# Refining a nanobody against a MaoC-like dehydratase domain

The target is an Actinomycetes protein containing an N-terminal MaoC-like dehydratase domain. The site is a patch of beta strands and adjoining loops, mixing charged and aromatic side chains.

Target sequence: MPKAHHQPRPVGTGTISEQLPEDIRAQIGRRFPGGYYTAEPYRAWLLADAAADRPHAPAVHPLHAWLATTGGIGITWDEFFAWFGATAADGPMFGEHETVLHRRLRTDRRYRVSGSVVSAVRKRGRAAGLFDLVEYQLELHDDADGGHVATCWNSIVFPRGG

The binder is a 122-residue nanobody with three binding loops, CDR1 to CDR3.

Starting sequence: EVKLVESGGGLVQPGGSLRLSCAASGFGYVILDEAWYRQTPGKQRDLVADIFNPDDIKYGDSVKGRFTISRDNTKNTVYLQMNSLKPEDTAVYYCTARFIPPRGDPEEYDSWGQGTQVTVSS

Here is the predicted structure of the unmutated complex.
């Protein structure tokens, strides 16, 4: 699903874009270290069973792909938050995510994980105060044949106070 | 689209060293891996070095042990350190990257730099 590019309304509502500090702007385009993911049989089965169980379904549950990309991202959440000058105590909040899935995940395969920060914007809301909205995208490829398995787009909100 | 700009080429004596840089820019794109290729007139581009991450690097046979590829993820810049240069290393060096556009379209693309000349001459 495309992300809505809605301009803040100028009168009495919504959020207002503010200038993004250079140290945060510099993170746009930054590569995750990446890594590899191999699914454990029981974990993969449990996720698939909980989400969908159609005898002939060609698709794997999007949560499984999200977990695979997250598992191979190559940094901890604390390290990722630090890219944006934040800690877990600052209360970062995961937002929307979207997955495009092309292949089933298999428990006998290793997958390559890569990705980048793709955007960041600073906004101020009446109730929310100042915050940064960061989007990042992770890719999953079959390590054996190089085939593209999934694209996982994600967003995260960093509260910045007041 | 991802744009690649090479720099660092030039003239050097045999046994010398050069460091090539490849700066990548592209709004919202995810770069999957990068490589250096080189080409002499009338020949195909040959792989010099390919990097997915620091633990997954490939070198062409003729440069292994002399050249080192590395990447600075904070600057989206790939480097090729070339040591012990030989006249046979004379070529135009091209940076290339595979990438995926932001959100929705999973199609993979290649981008190539304009190339930088390396000349090793006695």
């Amino acid at each position: 699903m495309p992300k809505a590019h809605h301009q803040p309304r100028p009168v009495g509502t919504g959020t207002i874009s503010e200038q993004l500090p250079e140290d945060i702007r510099a993170q746009i385009g930054r590569r995750f270290p990446g890594g590899y993911y191999t699914a454990e049989p029981y974990r993969a089965w449990l996720l698939a069973d909980a989400a969908a169980d159609r005898p002939h379904a060609p698709a794997v549950h999007p949560l499984h792909a999200w977990l695979a990309t997250t598992g191979g991202i190559g940094i901890t959440w604390d390290e990722f938050f630090a890219w944006f000058g934040a800690t877990a105590a600052d209360g970062p909040m995961f937002g929307e995510h979207e997955t495009v899935l092309h292949r089933r995940l298999r428990t006998d395969r290793r997958y390559r994980v890569s990705g980048s920060v793709v955007s960041a914007v600073r906004k101020r809301g009446r109730a929310a105060g100042l915050f940064d909205l960061v989007e990042y995208q992770l890719e999953l490829h079959d390590d054996a044949d190089g085939g593209h398995v999934a694209t996982c787009w994600n967003s995260i909100v960093f509260p910045r106070g007041g | 689209e991802v744009k690649l700009v090479e720099s660092g080429g030039g003239l050097v004596q045999p046994g010398g060293s050069l460091r090539l840089s490849c700066a990548a820019s592209g709004f919202g794109y995810v770069i999957l891996d990068e490589a250096w290729y080189r080409q002499t007139p009338g020949k195909q581009r040959d792989l010099v070095a390919d990097i997915f991450n620091p633990d997954d690097i490939k070198y062409g046979d003729s440069v292994k042990g002399r050249f080192t590829i590395s990447r600075d993820n904070t600057k989206n810049t790939v480097y090729l350190q070339m040591n012990s240069l030989k006249p046979e290393d004379t070529a135009v060096y091209y940076c290339t990257a595979r990438f995926i556009p932001p959100r929705g379209d999973p199609e993979e693309y290649d981008s190539w730099g304009q190339g930088t000349q390396v000349t090793v001459s006695s």

All structures and outcomes here are computed, not measured. Residues are numbered sequentially along each chain, rather than by an antibody scheme.

## Round 1: F52I

The binder's F52, in CDR2, rests against target Y36, R112 and S114. Is the F52I variant predicted to bind better?

No, it is predicted to be far worse, and has no reliable pose. Isoleucine is still hydrophobic, but its branched shape probably cannot replace a broad, flat ring.

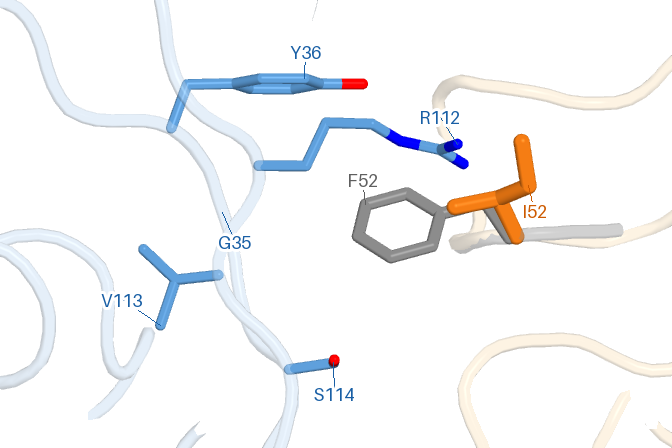
F52I overlaid on the earlier pose, with the old side chain gray, the new one orange, and target residues including Y36, R112 and S114 blue. Only one of the repeated predictions is pictured each time, with dashes for its possible hydrogen bonds; the text goes by what most predictions agree on, which may be fewer bonds.

## Round 2: V30Q

V30, in CDR1, nestles against target G115, Q137 and E139. Might V30Q be expected to bind more poorly?

Yes, poorer binding is expected, and the nanobody's placement becomes uncertain. Glutamine may be too long and polar for a spot so close to the target's strands.

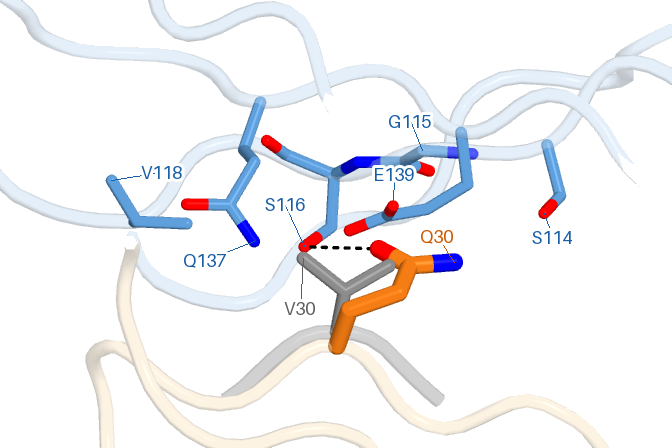
V30Q near target G115, Q137 and E139.

## Round 3: D56L

D56, in CDR2, hydrogen-bonds to target Y36 and forms a salt bridge with target R112, though it lies near the target's negative D143. Is predicted binding worse or better with D56L?

Worse, with no dependable pose. Losing those polar bonds likely costs more than removing the repulsion saves.

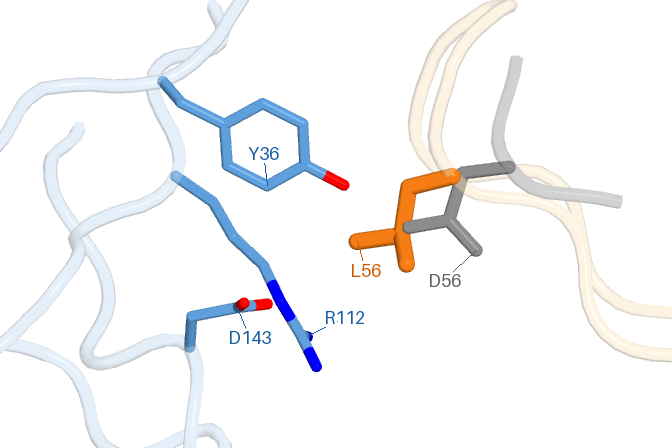
D56L beside target Y36, R112 and D143.

## Round 4: P101R

P101, in CDR3, makes a backbone hydrogen bond with target Q137. Does P101R leave the target more firmly bound in the model?

No, far less firmly, and no clear pose emerges. Proline restricts the backbone, so it may hold this loop in a useful shape.

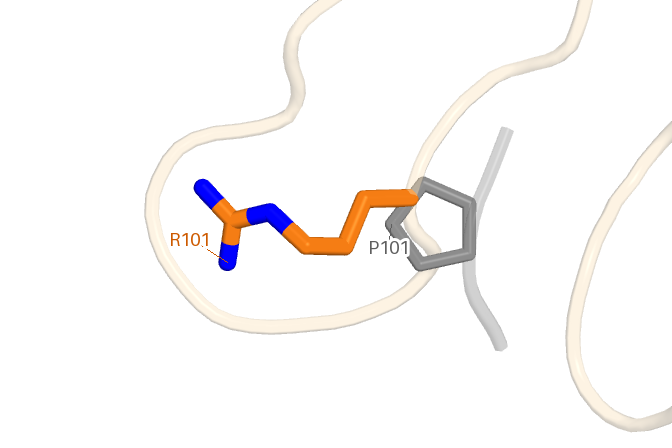
P101R overlaid on the earlier pose, with no target residue near enough to draw.

## Round 5: L32Y, D33E and E34L

In CDR1, L32 leans on target E139 and H141, D33 grazes target R31 and R112, and E34 forms a salt bridge with target R31. Would L32Y, D33E and E34L together change predicted binding?

Yes, it becomes far weaker, without a trustworthy pose. Leucine cannot keep the salt bridge, a plausible cost, but the substitutions cannot be judged separately.

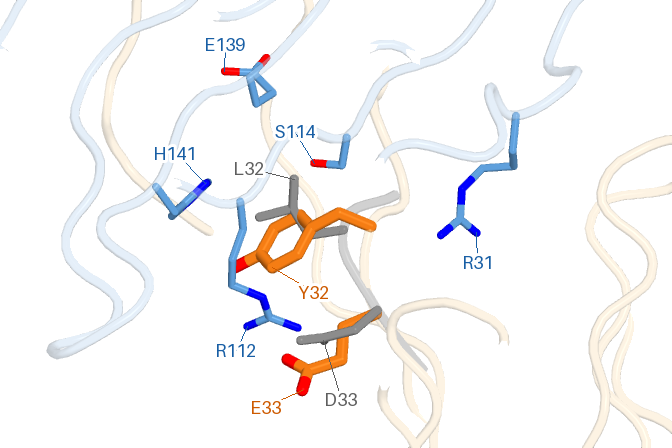
L32Y and D33E overlaid on the earlier pose, near target R31, R112, E139 and H141.

## Round 6: G28L, I31T and R103I

In CDR1, G28 brushes target V118, while I31 lies against target R31 and makes a backbone hydrogen bond to it. R103, in CDR3, meets the target through a salt bridge to E98, a backbone hydrogen bond to Q137 and contact with W153. Suppose someone claims that G28L, I31T and R103I improve binding. Does the prediction agree?

It disagrees: predicted binding is far worse, and the pose is unresolved. The lost charge, new bulk at position 28 or polarity at position 31 could each contribute.

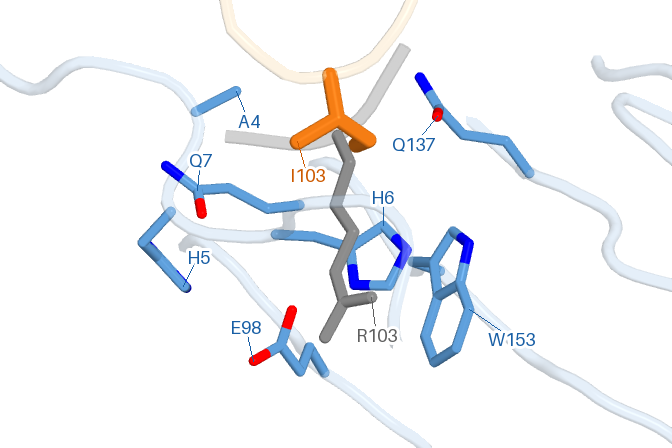
R103I with target E98, Q137, W153 and the stretch from A4 to Q7.

## Round 7: E34D

The starting sequence is still the best design so far, and its E34 pairs with target R31. Is E34D, which shortens this CDR1 acid by one carbon, predicted to be the better binder?

Yes, it is predicted to bind better. The salt bridge remains, and the nanobody's framework gains contacts with target R31: N73 adds a backbone-to-backbone hydrogen bond, and N76 settles against it. The shorter acid may let the framework sit closer. E34D is carried forward.

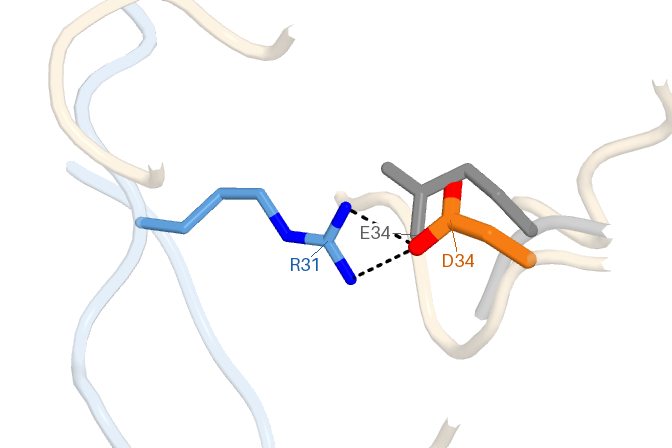
E34D beside target R31.

## Round 8: L32Q, P101Q and E108L

The binder's L32 contacts target E139 and H141. In CDR3, P101 has its backbone bond to target Q137, and E108 touches and hydrogen-bonds to target H141. Might L32Q, P101Q and E108L be expected to weaken binding?

Yes, far poorer binding is expected than with E34D alone, and no convincing pose appears. Reduced hydrophobic contact, a looser loop and a missing hydrogen bond are all possible causes.

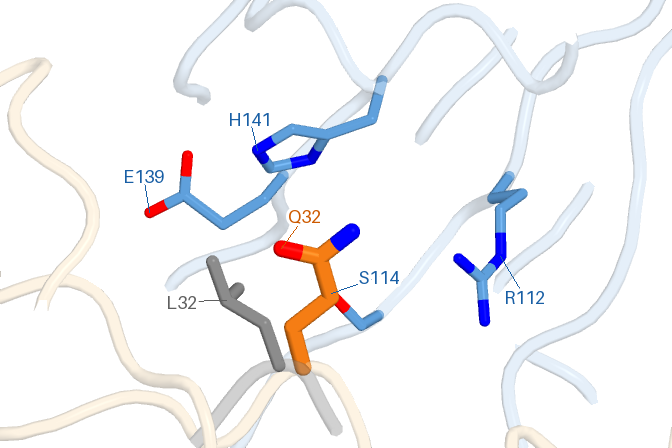
L32Q near target R112, S114, E139 and H141.

## Round 9: N53S

In the best design so far, N53 of CDR2 hydrogen-bonds to target Y36. Is modelled binding worse or better with N53S?

Far worse, and the nanobody cannot be placed reliably. Serine may be too short to make the same bond, or may support the loop's shape less well.

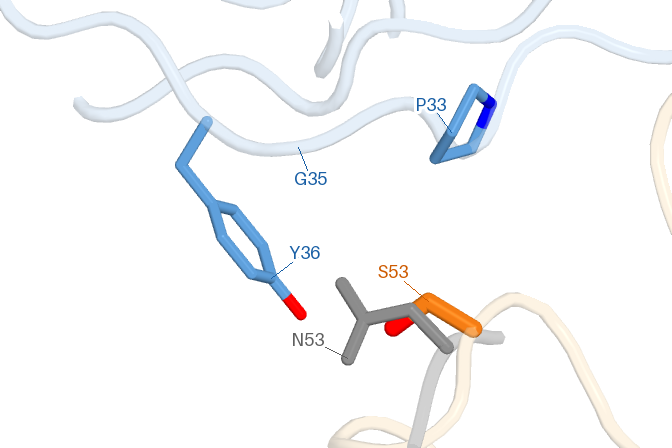
N53S near target P33, G35 and Y36.

## Round 10: G28V, I31Y and P101N

The binder's G28 skims target V118, I31 holds target R31 by packing and a backbone bond, and P101 has a backbone bond to target Q137. Do G28V, I31Y and P101N give a firmer predicted grip?

No, a far weaker one, with no settled pose. Replacing glycine and proline could reshape both loops, and tyrosine could add crowding, but no single cause is isolated.

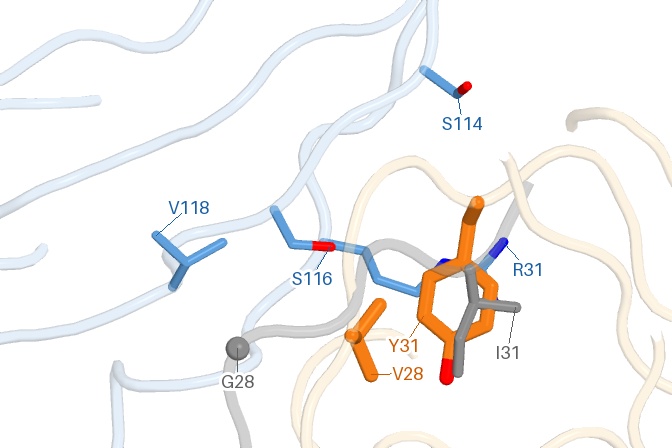
I31Y and G28V overlaid on the earlier pose, near target R31, S114, S116 and V118.

## Round 11: I31T, D34N and I100V

The binder's I31 and D34 both engage target R31, while I100, in CDR3, sits against target E139 and H148. Would I31T, D34N and I100V make any difference to computed binding?

Yes, it is far weaker, and the pose is uncertain. Asparagine resembles aspartate but lacks its charge, so the lost salt bridge is a suspect, though the other substitutions may contribute.

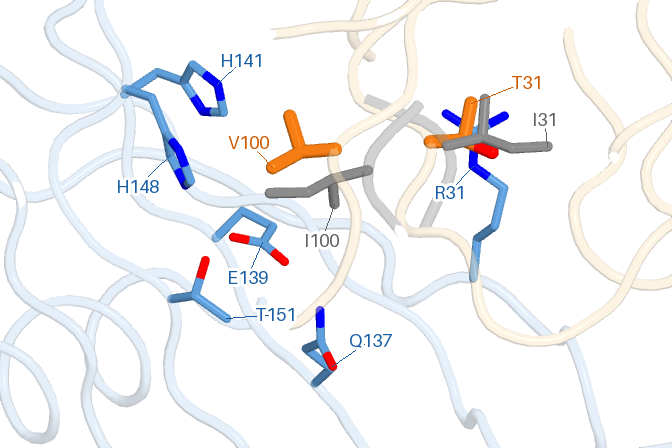
I100V and I31T overlaid on the earlier pose, near target R31, E139 and H148.

## Round 12: L32F, I57K and I100V

The binder's L32 touches target E139 and H141, and I100 touches target E139 and H148. I57, in CDR2, makes no consistent contact. Would the prediction back a claim that L32F, I57K and I100V make a better binder?

It would: predicted binding is far better. F32 rests on target H141 and no longer on target E139, V100 keeps isoleucine's partners, and K57 still has no steady contact. The binder's E108 stops packing against target H141 but gains a hydrogen bond to target H148. Its K58 now lies near the like-charged target R112, while its R98 no longer does.

An aromatic ring against histidine and a small CDR3 adjustment may explain the gain, but the credit belongs to the set. All three are carried forward with E34D.

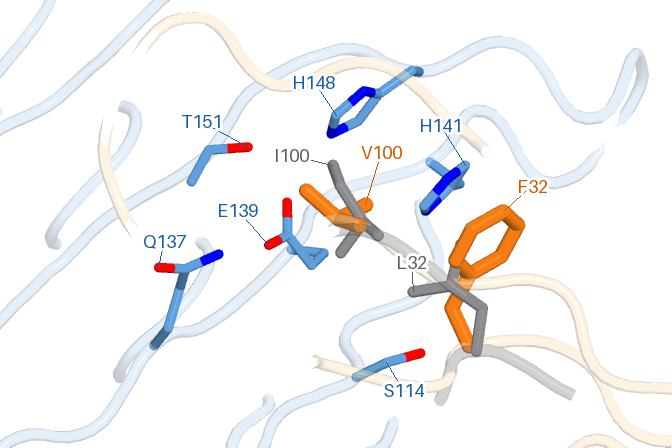
I100V and L32F near target E139, H141 and H148.

## Round 13: I31F, N53S and R103H

The binder's I31 still holds target R31, N53 now only grazes target P33 and Y36, and R103 engages target E98, Q137 and W153. Are I31F, N53S and R103H predicted to improve on the best design so far?

No, the prediction is far worse. F31 and S53 keep their predecessors' contacts, and H103 retains target Q137 and W153 but loses the salt bridge to target E98. The binder's F52 also leaves target Y36, and its N76 trades a hydrogen bond with target G29 for one with target R31. The lost salt bridge probably matters, though these shifts may too.

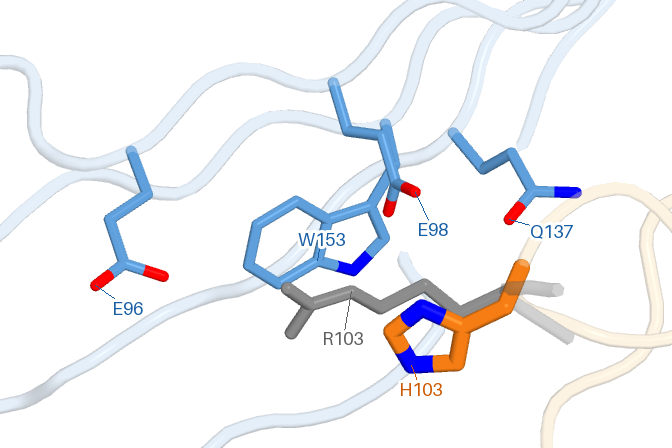
R103H near target E96, E98, Q137 and W153.

## Round 14: F32T, F52E and V100Y

The binder's F32 meets target H141, F52 covers target G35, Y36, R112 and V113, and V100 touches target E139 and H148. Might F32T, F52E and V100Y be expected to bind more poorly?

Yes, far poorer binding is expected, with no credible pose. Removing both phenylalanine rings likely strips away packing, and tyrosine may be too large for valine's place.

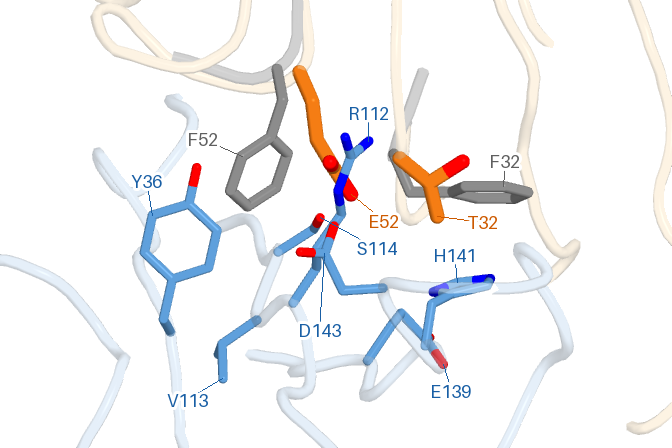
F52E and F32T overlaid on the earlier pose, near target Y36, R112, H141 and D143.

## Round 15: N53E

The binder's N53 makes only glancing contact with target P33 and Y36. Is predicted binding worse or better with N53E?

Far worse, and the placement is unreliable. Such light contacts do not explain the loss, though an effect on CDR2's shape is possible.

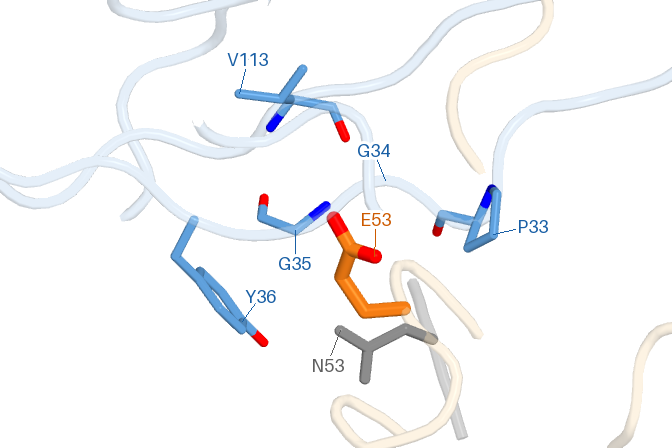
N53E overlaid on the earlier pose, near target P33, G35 and Y36.

## The resulting design

The best design overall comes from round 12 and carries L32F, E34D, I57K and I100V. It is predicted to bind far better than the start, with moderate confidence in the modelled interface.

Final sequence: EVKLVESGGGLVQPGGSLRLSCAASGFGYVIFDDAWYRQTPGKQRDLVADIFNPDDKKYGDSVKGRFTISRDNTKNTVYLQMNSLKPEDTAVYYCTARFVPPRGDPEEYDSWGQGTQVTVSS

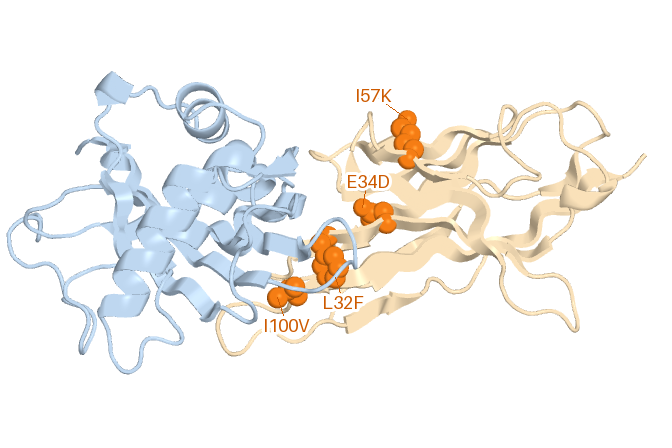
The final complex, with the target pale blue, the binder pale orange and the side chains that differ from the start as orange spheres.

## What this target wants from a binder

Over the target's strands, the predictions favor hydrophobic side chains of particular shapes: phenylalanine at binder position 52, against target Y36 and R112, and compact valine at position 30. The binder's F32 and V100 suit the area around target H141 and H148, although their benefit appears only as a set with K57. The binder's E108 hydrogen-bonds to both histidines.

Around that core, the predictions favor complementary charges. Binder position 34 does better with aspartate than glutamate opposite target R31, which the binder's I31 and framework also hold. Position 56 favors aspartate opposite target R112. Arginine at position 103 pairs with target E98, though it is only ever replaced alongside other residues.

The predictions argue against removing those charges or the ring at binder position 52, putting a long polar side chain at 30, or replacing the binder's P101 or N53, which may shape their loops. A residue with little target contact is not necessarily free to change.